# Substitutions in a minibinder against a Bacteroides protein

The target was an SMP-30/Gluconolaconase/LRE-like region-containing protein from Bacteroides, possibly a single domain of it.

Target sequence: MNKRIIGSVLLAAMTIISCKEAKKADVQVIPLKDSATVISDSLRFCEATCWNGESLYISNFGGDTINPLNTAGKGYIMEFNSGKPSVLIPADGRLNAPKGMCVVDNYLFVADVNSIVVFNLSDVSKSQKIKLPTKDSYVNDLAVNGKNLYATVTNTGNIYKLDVSSPENVKEQTPKLFANIPGANGIIATDSIIYVASYPVDGNTSAPNVIYSIRNLENPITEVFLNRMSQYDGLALSEDGKYLYFSTWVNGNVGKINIKDKKVENLILPIQLTGPADFSIHKGKLYIPDLPNSKVLVY

Starting binder: MTRREFRRQLAEAYREYLRRGAEEMEDPEARREFLRLIEASDEPALQLGEAYAMGGLTAEEALREYRRRYGRR

Predicted structure:
């Protein structure tokens, strides 16, 4: 099912929730890769993966039960380098339900409920917190283009822009409203285009819940990129820039879109995912967090 | 965990927020109906929780939207 609030992202729609089926795209079944692995060491309700050089960062809500809106301060970030786990950001009260992440220079930006929390990777005890307006209660994902960071807020659909040219000193900024896309969830940026996936925040998948592109970033123009309704969560771009990968929370699927011709292919994964969330691609592999199961599928 | 199990846990997480939202409701009849809905089963708790916690509605507004969508004719 279907947030923010819940990124579940997923919540919505099942027993009852009868969704209008989008216009069918031409979908091909992709052969299973030869191998897949699972990372599960020290994870608890992980929502996002992010790469910094050879280090994989994984955000975790922590706690005893899933609560993407909590104020319990049990959120933490794990680091995996050459398969070796360590705690990057401890569960010390600074993070509640950390979600999407991105790295700017030597700083880690983390979406966390109503806020963006920023850590100095040379000394993680140093942090900054940027609160959004009170109504923006589900900051979900982050993307960087040049010296600008873009943050999606799923519950309002607001997309905010921050100047991150000086990431050591961003706490005094007032983020600027850049765009609004109902249910804005996963976000990924290329040099000239931002892609945004939409999630049905009221649990009812409907016409706005598609994938968008935003171009002409100084005077943004939002257009539908893939007119196929679903419960989208994460987005990732293949390293050659030819494919946009997406996750759909409710059915546990991952697929890819050929950007040039918009053909859609669903992946055949070696395990059933319950809630694939905000994933990343590194060296040809997907790092897909399955939040309810506290595991990352590497495929 | 299964999808059903996940939905059950999420419903319970939402109930904590929804119970607090109910305390701010001015109409006692609406508050009682709201509380009955969220405690009766997981589906109303998920639907009201999405409207309240995700959609940014007040508890009164979430109840009105719920009734509009799922209420009797």
């Amino acid at each position: 099912m279907n947030k923010r609030i819940i990124g579940s992202v997923l919540l919505a729609a099942m027993t009852i929730i009868s969704c209008k089926e989008a216009k069918k795209a031409d979908v091909q079944v992709i052969p299973l890769k030869d191998s897949a692995t699972v990372i599960s060491d020290s994870l608890r309700f992980c929502e996002a993966t992010c790469w910094n050089g050879e280090s994989l960062y994984i955000s975790n809500f922590g706690g005893d039960t899933i609560n993407p809106l909590n104020t319990a301060g049990k959120g933490y970030i794990m680091e995996f380098n050459s398969g070796k786990p360590s705690v990057l950001i401890p569960a010390d009260g600074r993070l509640n339900a950390p979600k999407g992440m991105c790295v700017v220079d030597n700083y880690l930006f983390v979406a966390d409920v109503n806020s963006i929390v920023v850590f100095n990777l040379s000394d993680v005890s140093k942090s900054q917190k940027i609160k959004l307006p009170t109504k923006d209660s589900y900051v979900n994902d982050l993307a960087v283009n040049g010296k600008n960071l873009y943050a999606t807020v799923t519950n309002t659909g607001n997309i905010y822009k921050l100047d991150v040219s000086s990431p050591e000193n961003v706490k005094e900024q007032t983020p600027k409203l850049f765009a609004n896309i109902p249910g804005a969830n996963g976000i990924i940026a290329t040099d000239s285009i931002i892609y945004v996936a939409s999630y049905p925040v009221d649990g009812n998948t409907s016409a706005p819940n598609v994938i968008y592109s935003i171009r002409n970033l100084e005077n943004p123009i939002t257009e539908v990129f893939l007119n196929r309704m679903s419960q989208y969560d994460g987005l990732a771009l293949s390293e050659d820039g030819k494919y946009l990968y997406f996750s759909t929370w409710v059915n546990g699927n991952v697929g890819k879109i050929n950007i040039k011709d918009k053909k859609v292919e669903n992946l055949i994964l070696p395990i059933q995912l319950t809630g694939p969330a905000d994933f990343s691609i590194h060296k040809g592999k997907l790092y897909i967090p399955d939040l309810p199961n506290s595991k990352v599928l590497v495929y | 965990m299964t999808r059903r199990e996940f939905r059950r846990q999420l419903a319970e997480a939402y109930r904590e927020y929804l119970r607090r939202g109910a305390e701010e409701m001015e109409d006692p009849e609406a508050r009682r109906e709201f509380l009955r809905l969220i405690e009766a089963s997981d589906e109303p708790a998920l639907q009201l929780g999405e409207a309240y916690a995700m959609g940014g509605l007040t508890a009164e507004e979430a109840l009105r939207e719920y009734r509009r969508r799922y209420g009797r004719r």

All structures and outcomes here were predicted by computation, not measured, and real binding may differ.

## 1. Y14T/E43L

Predicted binding was weaker with Y14T/E43L, so the starting binder remained the running best. Tyr14, in the binder's first helix, had rested against target Ile6, while Glu43 had no steady contact. Shrinking the ring to threonine may have removed useful nonpolar surface, but the variant could not be placed reliably, and the substitutions were not tested separately.

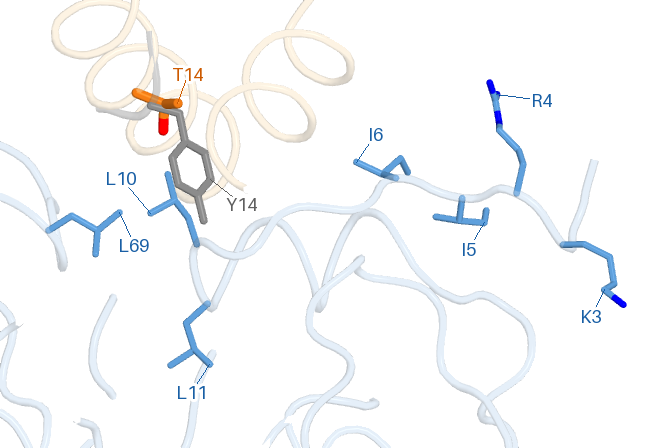
Y14T near target Ile6 and Leu69, with the old side chain gray, the new one orange and target residues blue. Only one of the repeated predictions is pictured each time, with dashes for its possible hydrogen bonds; the discussion ignores those that don't recur across predictions.

## 2. M54K

M54K left predicted binding about the same and was not kept. Met54, in the binder's third helix, had touched target Arg4, Ile6, Tyr138 and Thr154, with a backbone hydrogen bond to Asn155. Lysine's long, unbranched chain might partly imitate methionine, although this variant's position on the target was uncertain.

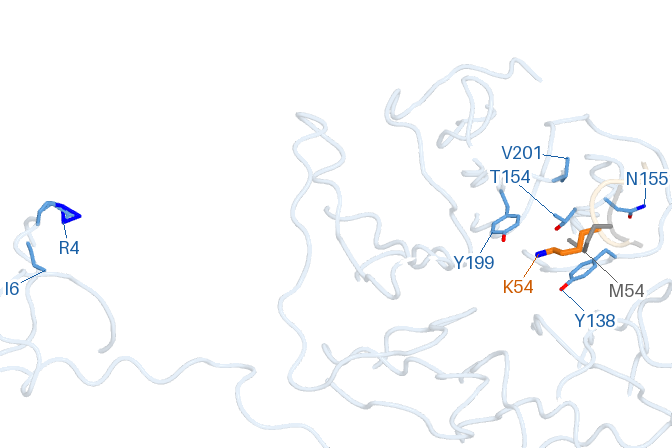
M54K beside target Tyr138, Thr154 and Asn155.

## 3. M1F/R7Q/E50D

M1F/R7Q/E50D weakened predicted binding and was dropped. Binder Met1 had lain against target Ile66 and Pro292, Arg7 had grazed Ala12, and Glu50 had touched Asp202 and hydrogen-bonded to the Gly203 backbone. A rigid ring at position 1 or a shorter reach at 50 could have hurt, but no dependable model of the complex emerged.

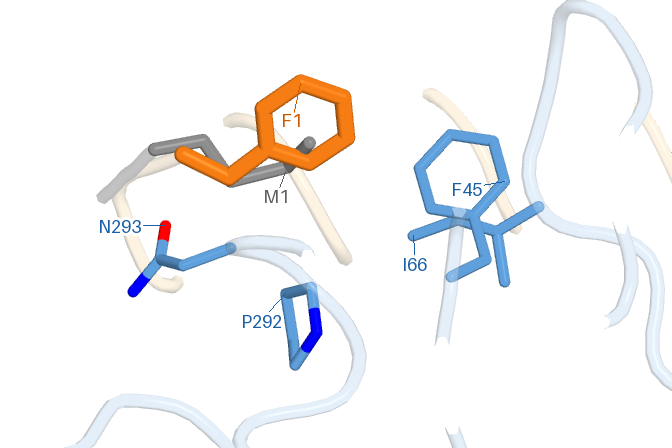
M1F near target Phe45, Ile66, Pro292 and Asn293.

## 4. M1S

M1S also gave weaker predicted binding and was discarded. Besides its nonpolar contacts, binder Met1 had hydrogen-bonded through its backbone to target Thr274 and Asn293. Serine could in principle keep those bonds, so the loss suggested that methionine's side chain mattered, though the variant's placement was unreliable.

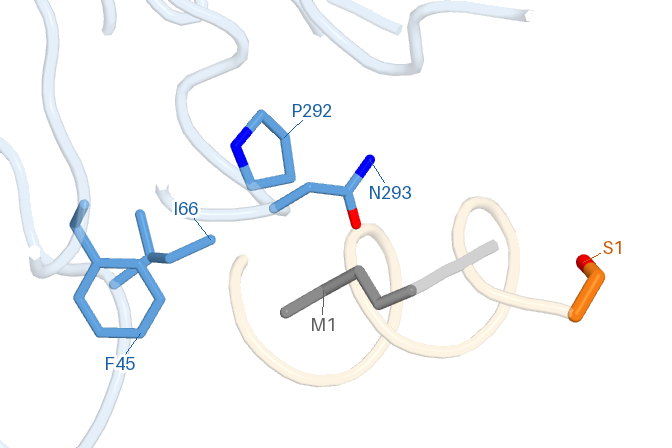
M1S, laid onto the earlier pose, near target Ile66 and Pro292.

## 5. Y17I/A40E

With Y17I/A40E, predicted binding was stronger, and the variant became the running best. Tyr17, in the binder's first helix, had leaned on target Leu69 and hydrogen-bonded to the backbone of Leu69 and Asn70. Isoleucine kept only the nonpolar contact. Position 40 had no steady contact before or after. The binder shifted, and its Arg69 lost a hydrogen bond to the target Asp202 backbone. These contacts did not explain the gain.

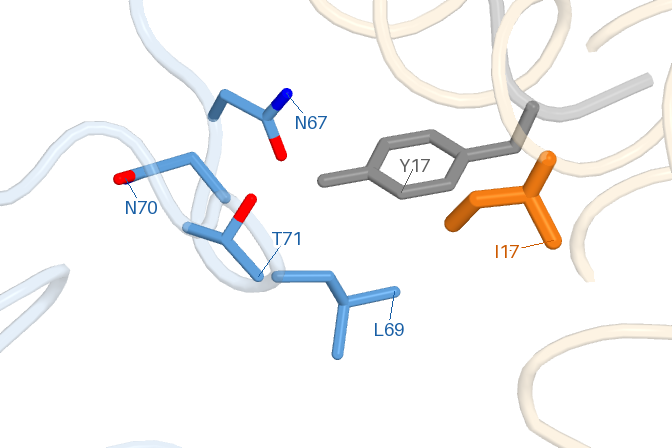
Y17I beside target Asn67, Leu69 and Asn70.

## 6. Q9L

Q9L made predicted binding much weaker and was rejected. In the running best, first-helix Gln9 sat against target Thr65 and hydrogen-bonded to the Ile66 backbone. Leucine is similar in size but has no amide, so losing that bond was a plausible cause. The variant's own contacts could not be established.

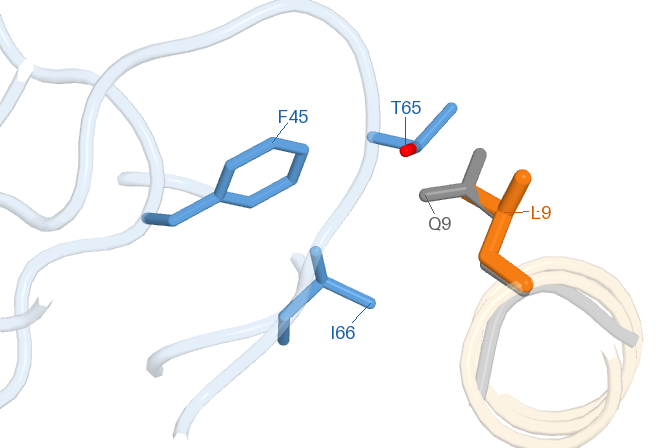
Q9L, laid onto the earlier pose, near target Thr65 and Ile66.

## 7. Q9L/R69I

Predicted binding was again much weaker with Q9L/R69I, which was not retained. Arg69, in the binder's fourth helix, had only brushed target Asp202 and Asn204, and the variant had no trustworthy placement. Since Q9L alone had caused a large drop, this said little about isoleucine at 69.

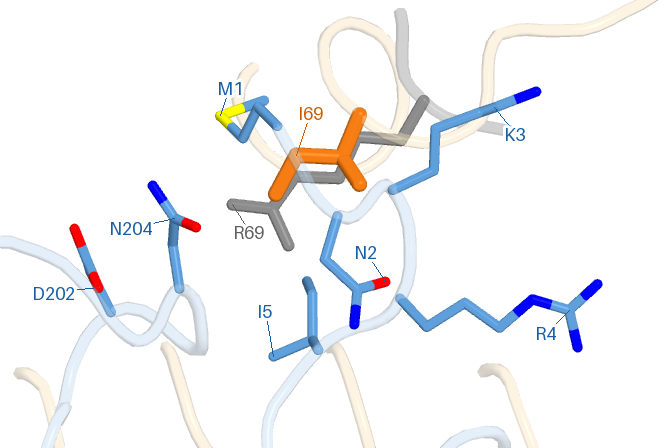
R69I near target Asp202 and Asn204.

## 8. F6V

F6V produced much stronger predicted binding and became the running best. Phe6, in the binder's first helix, had contacted target Ile66, Trp249 and Pro292. Valine kept Ile66 and Pro292 but gave up Trp249, and the binder shifted. The smaller side chain may have let the helix settle more comfortably against this nonpolar patch.

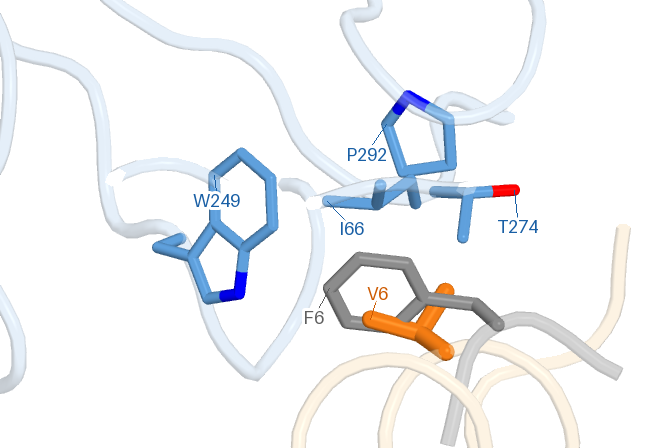
F6V among target Ile66, Trp249 and Pro292.

## 9. R3K/E26P/A30D

R3K/E26P/A30D made little difference to predicted binding and was not adopted. Arg3, in the binder's first helix, had touched target Val250 and hydrogen-bonded to its backbone. In a shifted pose, lysine kept that bond and also bonded to the backbones of Trp249 and Thr274. Positions 26 and 30 still had no steady contact. The extra hydrogen bonds brought no evident net benefit.

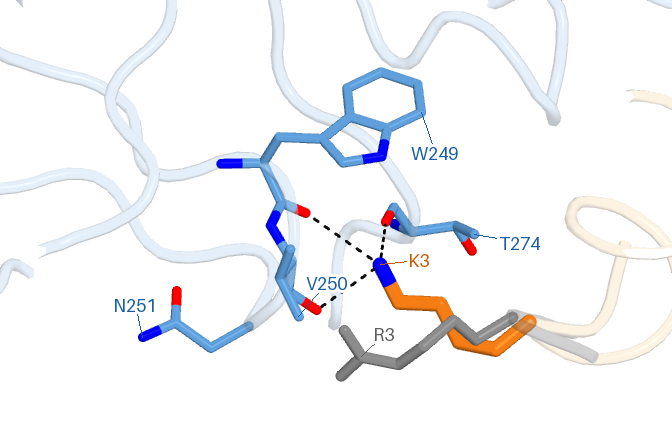
R3K beside target Trp249, Val250 and Thr274.

## 10. R3M/E50P

Predicted binding became much weaker with R3M/E50P, and the running best stood. Methionine at binder position 3 could not donate the hydrogen bond to target Val250 and lay against Gln272 instead. Glu50 had contacted target Asp202, whereas proline, which can distort a helix, only skimmed Tyr199. The binder shifted, and its Met1 lost target Ile66. Either substitution could have been responsible.

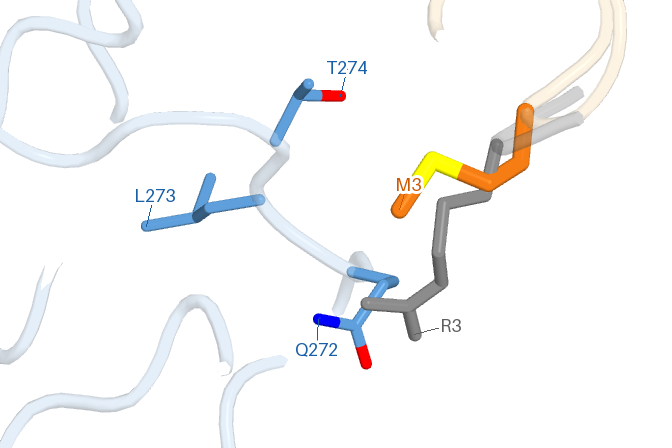
R3M near target Gln272 and Thr274, with the old binder laid onto the new pose.

## 11. M54L

M54L led to much weaker predicted binding and was set aside. Binder Met54 now nestled against target Tyr138, Asn155 and Val201. Leucine lost Val201 as the pose shifted. Because lysine had been tolerated in an earlier background, a long, unbranched chain may have mattered more here than hydrophobicity alone.

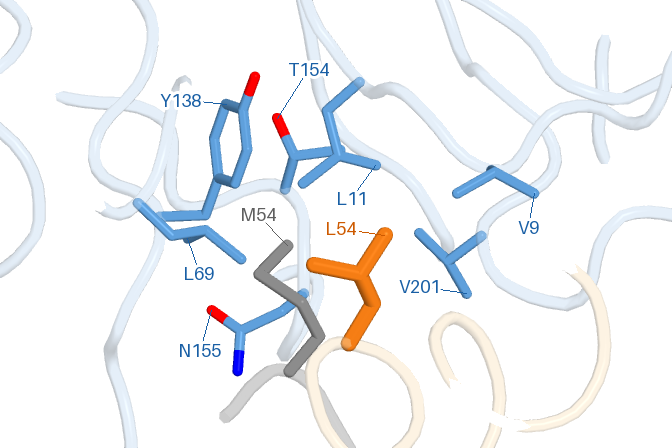
M54L beside target Tyr138, Asn155 and Val201.

## 12. R3P/Q9R/E50P

R3P/Q9R/E50P was predicted to bind much more weakly and was discarded. Binder positions 3 and 9 lost steady contact, including their hydrogen bonds to the backbones of target Val250 and Ile66. Pro50 left target Asp202 and just reached Tyr199. The binder adopted a different pose, perhaps because several anchors went at once.

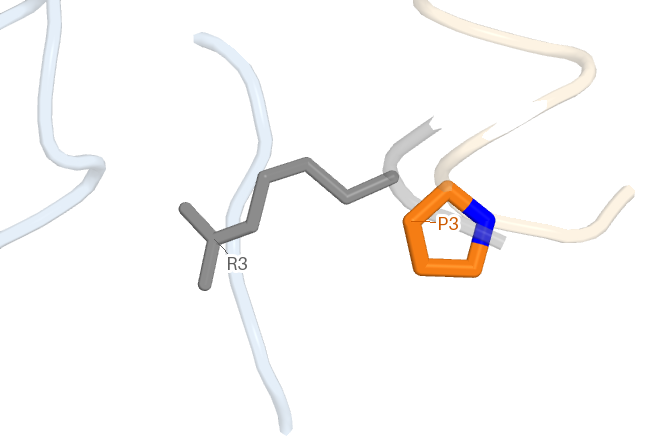
R3P, with the old binder laid onto the new pose and no target residue close enough to draw.

## 13. R3H/I17P/E50R

Stronger predicted binding followed R3H/I17P/E50R, making it the running best. The pose shifted, but binder His3 preserved the hydrogen bond to the target Val250 backbone. Pro17 gave up the contact with target Leu69. Arg50 lay against target Asp202 and Gly203, replacing a negative charge with a positive one beside an acidic residue. That may have helped, though no salt bridge from Arg50 was modelled and no substitution was isolated.

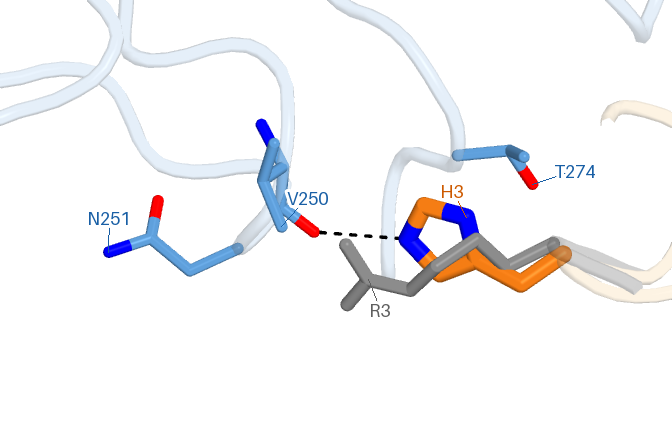
R3H near target Val250, Asn251 and Thr274.

## 14. H3Y/R50S/A53E

H3Y/R50S/A53E left predicted binding much weaker and was not carried forward. Binder Tyr3 lost the hydrogen bond to target Val250, and the short Ser50 made only glancing contact with Val201, Asp202 and Gly203. In the shifted pose, third-helix Glu53 pressed on target Leu69, which alanine had merely grazed. Losses at 3 and 50 may have outweighed that contact, or the glutamate may itself have been unfavorable.

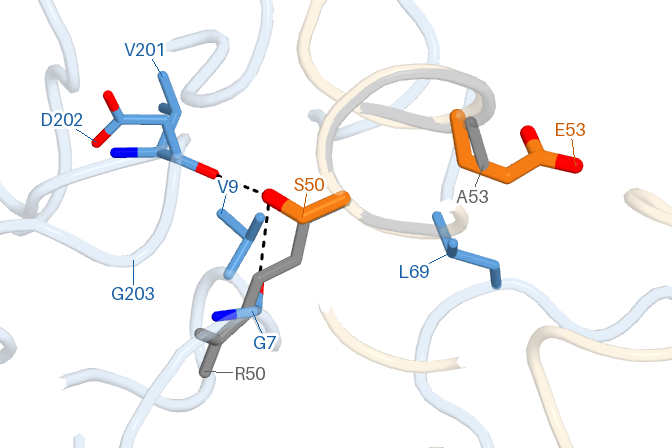
R50S/A53E near target Leu69, Val201, Asp202 and Gly203, with the old binder laid onto the new pose.

## 15. M1D/L37I/M54F

For M1D/L37I/M54F, predicted binding was much weaker, and the running best was unchanged. Aspartate put a charge where binder Met1 had met target Ile66 and Pro292, and a rigid ring replaced Met54 beside target Tyr138, Asn155 and Val201. Leu37 had no steady contact. Losing either methionine could explain the drop, but the complex could not be modelled with confidence.

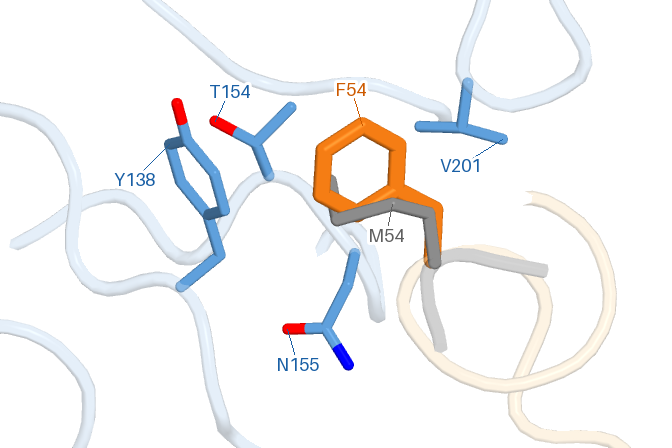
M54F near target Tyr138, Thr154, Asn155 and Val201.

## 16. L37I/R69Y

L37I/R69Y weakened predicted binding and was not kept. In the running best, binder Arg69 formed a salt bridge with target Asp202, whereas uncharged tyrosine found no steady partner. Neither residue at position 37 held a contact, so the lost charge pair was the likelier, though unproven, cause.

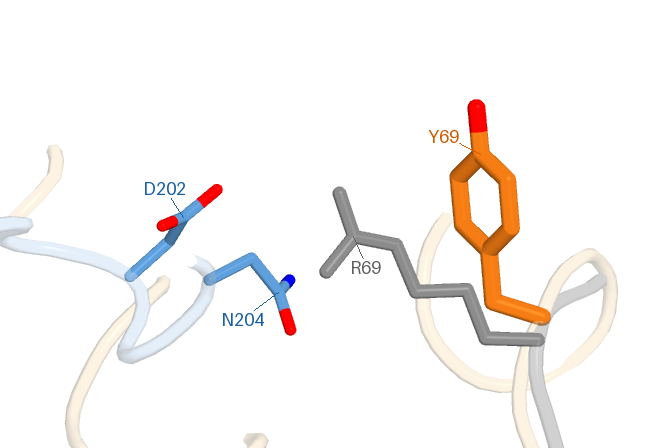
R69Y near target Asp202 and Asn204.

## The final design and the target's preferences

The overall best was variant 13, carrying R3H/F6V/Y17P/A40E/E50R. Its interface was modelled confidently, and its predicted binding was much stronger than that of the starting binder.

Final binder: MTHREVRRQLAEAYREPLRRGAEEMEDPEARREFLRLIEESDEPALQLGRAYAMGGLTAEEALREYRRRYGRR

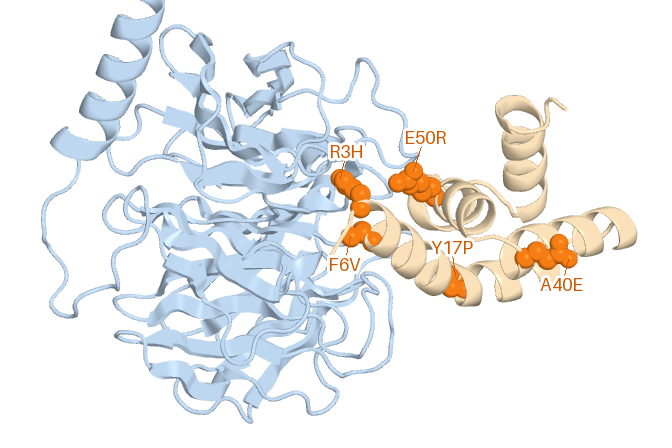
The final complex, with the target pale blue, the binder pale orange and side chains differing from the start as orange spheres.

Along the binder's first helix and the loop before it, the predictions favored Met1 and a compact, nonpolar Val6 against target Ile66 and Pro292. They also favored Gln9, with its hydrogen bond to the Ile66 backbone, and, less conclusively, a donor such as histidine, arginine or lysine at position 3 that reached the Val250 backbone. Binder Leu10, Ala13 and Tyr14 completed this face against target Pro68, Asn67 and Leu69, respectively.

On the third and fourth helices, the predictions favored a long, flexible Met54 against target Tyr138, Asn155 and Val201. Arginines at 50 and 69 appeared to suit the target's acidic Asp202 loop, although both were judged only in combinations.

The clearest choices to avoid were serine at 1, the bulky phenylalanine at 6, and leucine at 9 or 54. Proline at 50 appeared only in variants with much weaker predicted binding, but was never tested alone.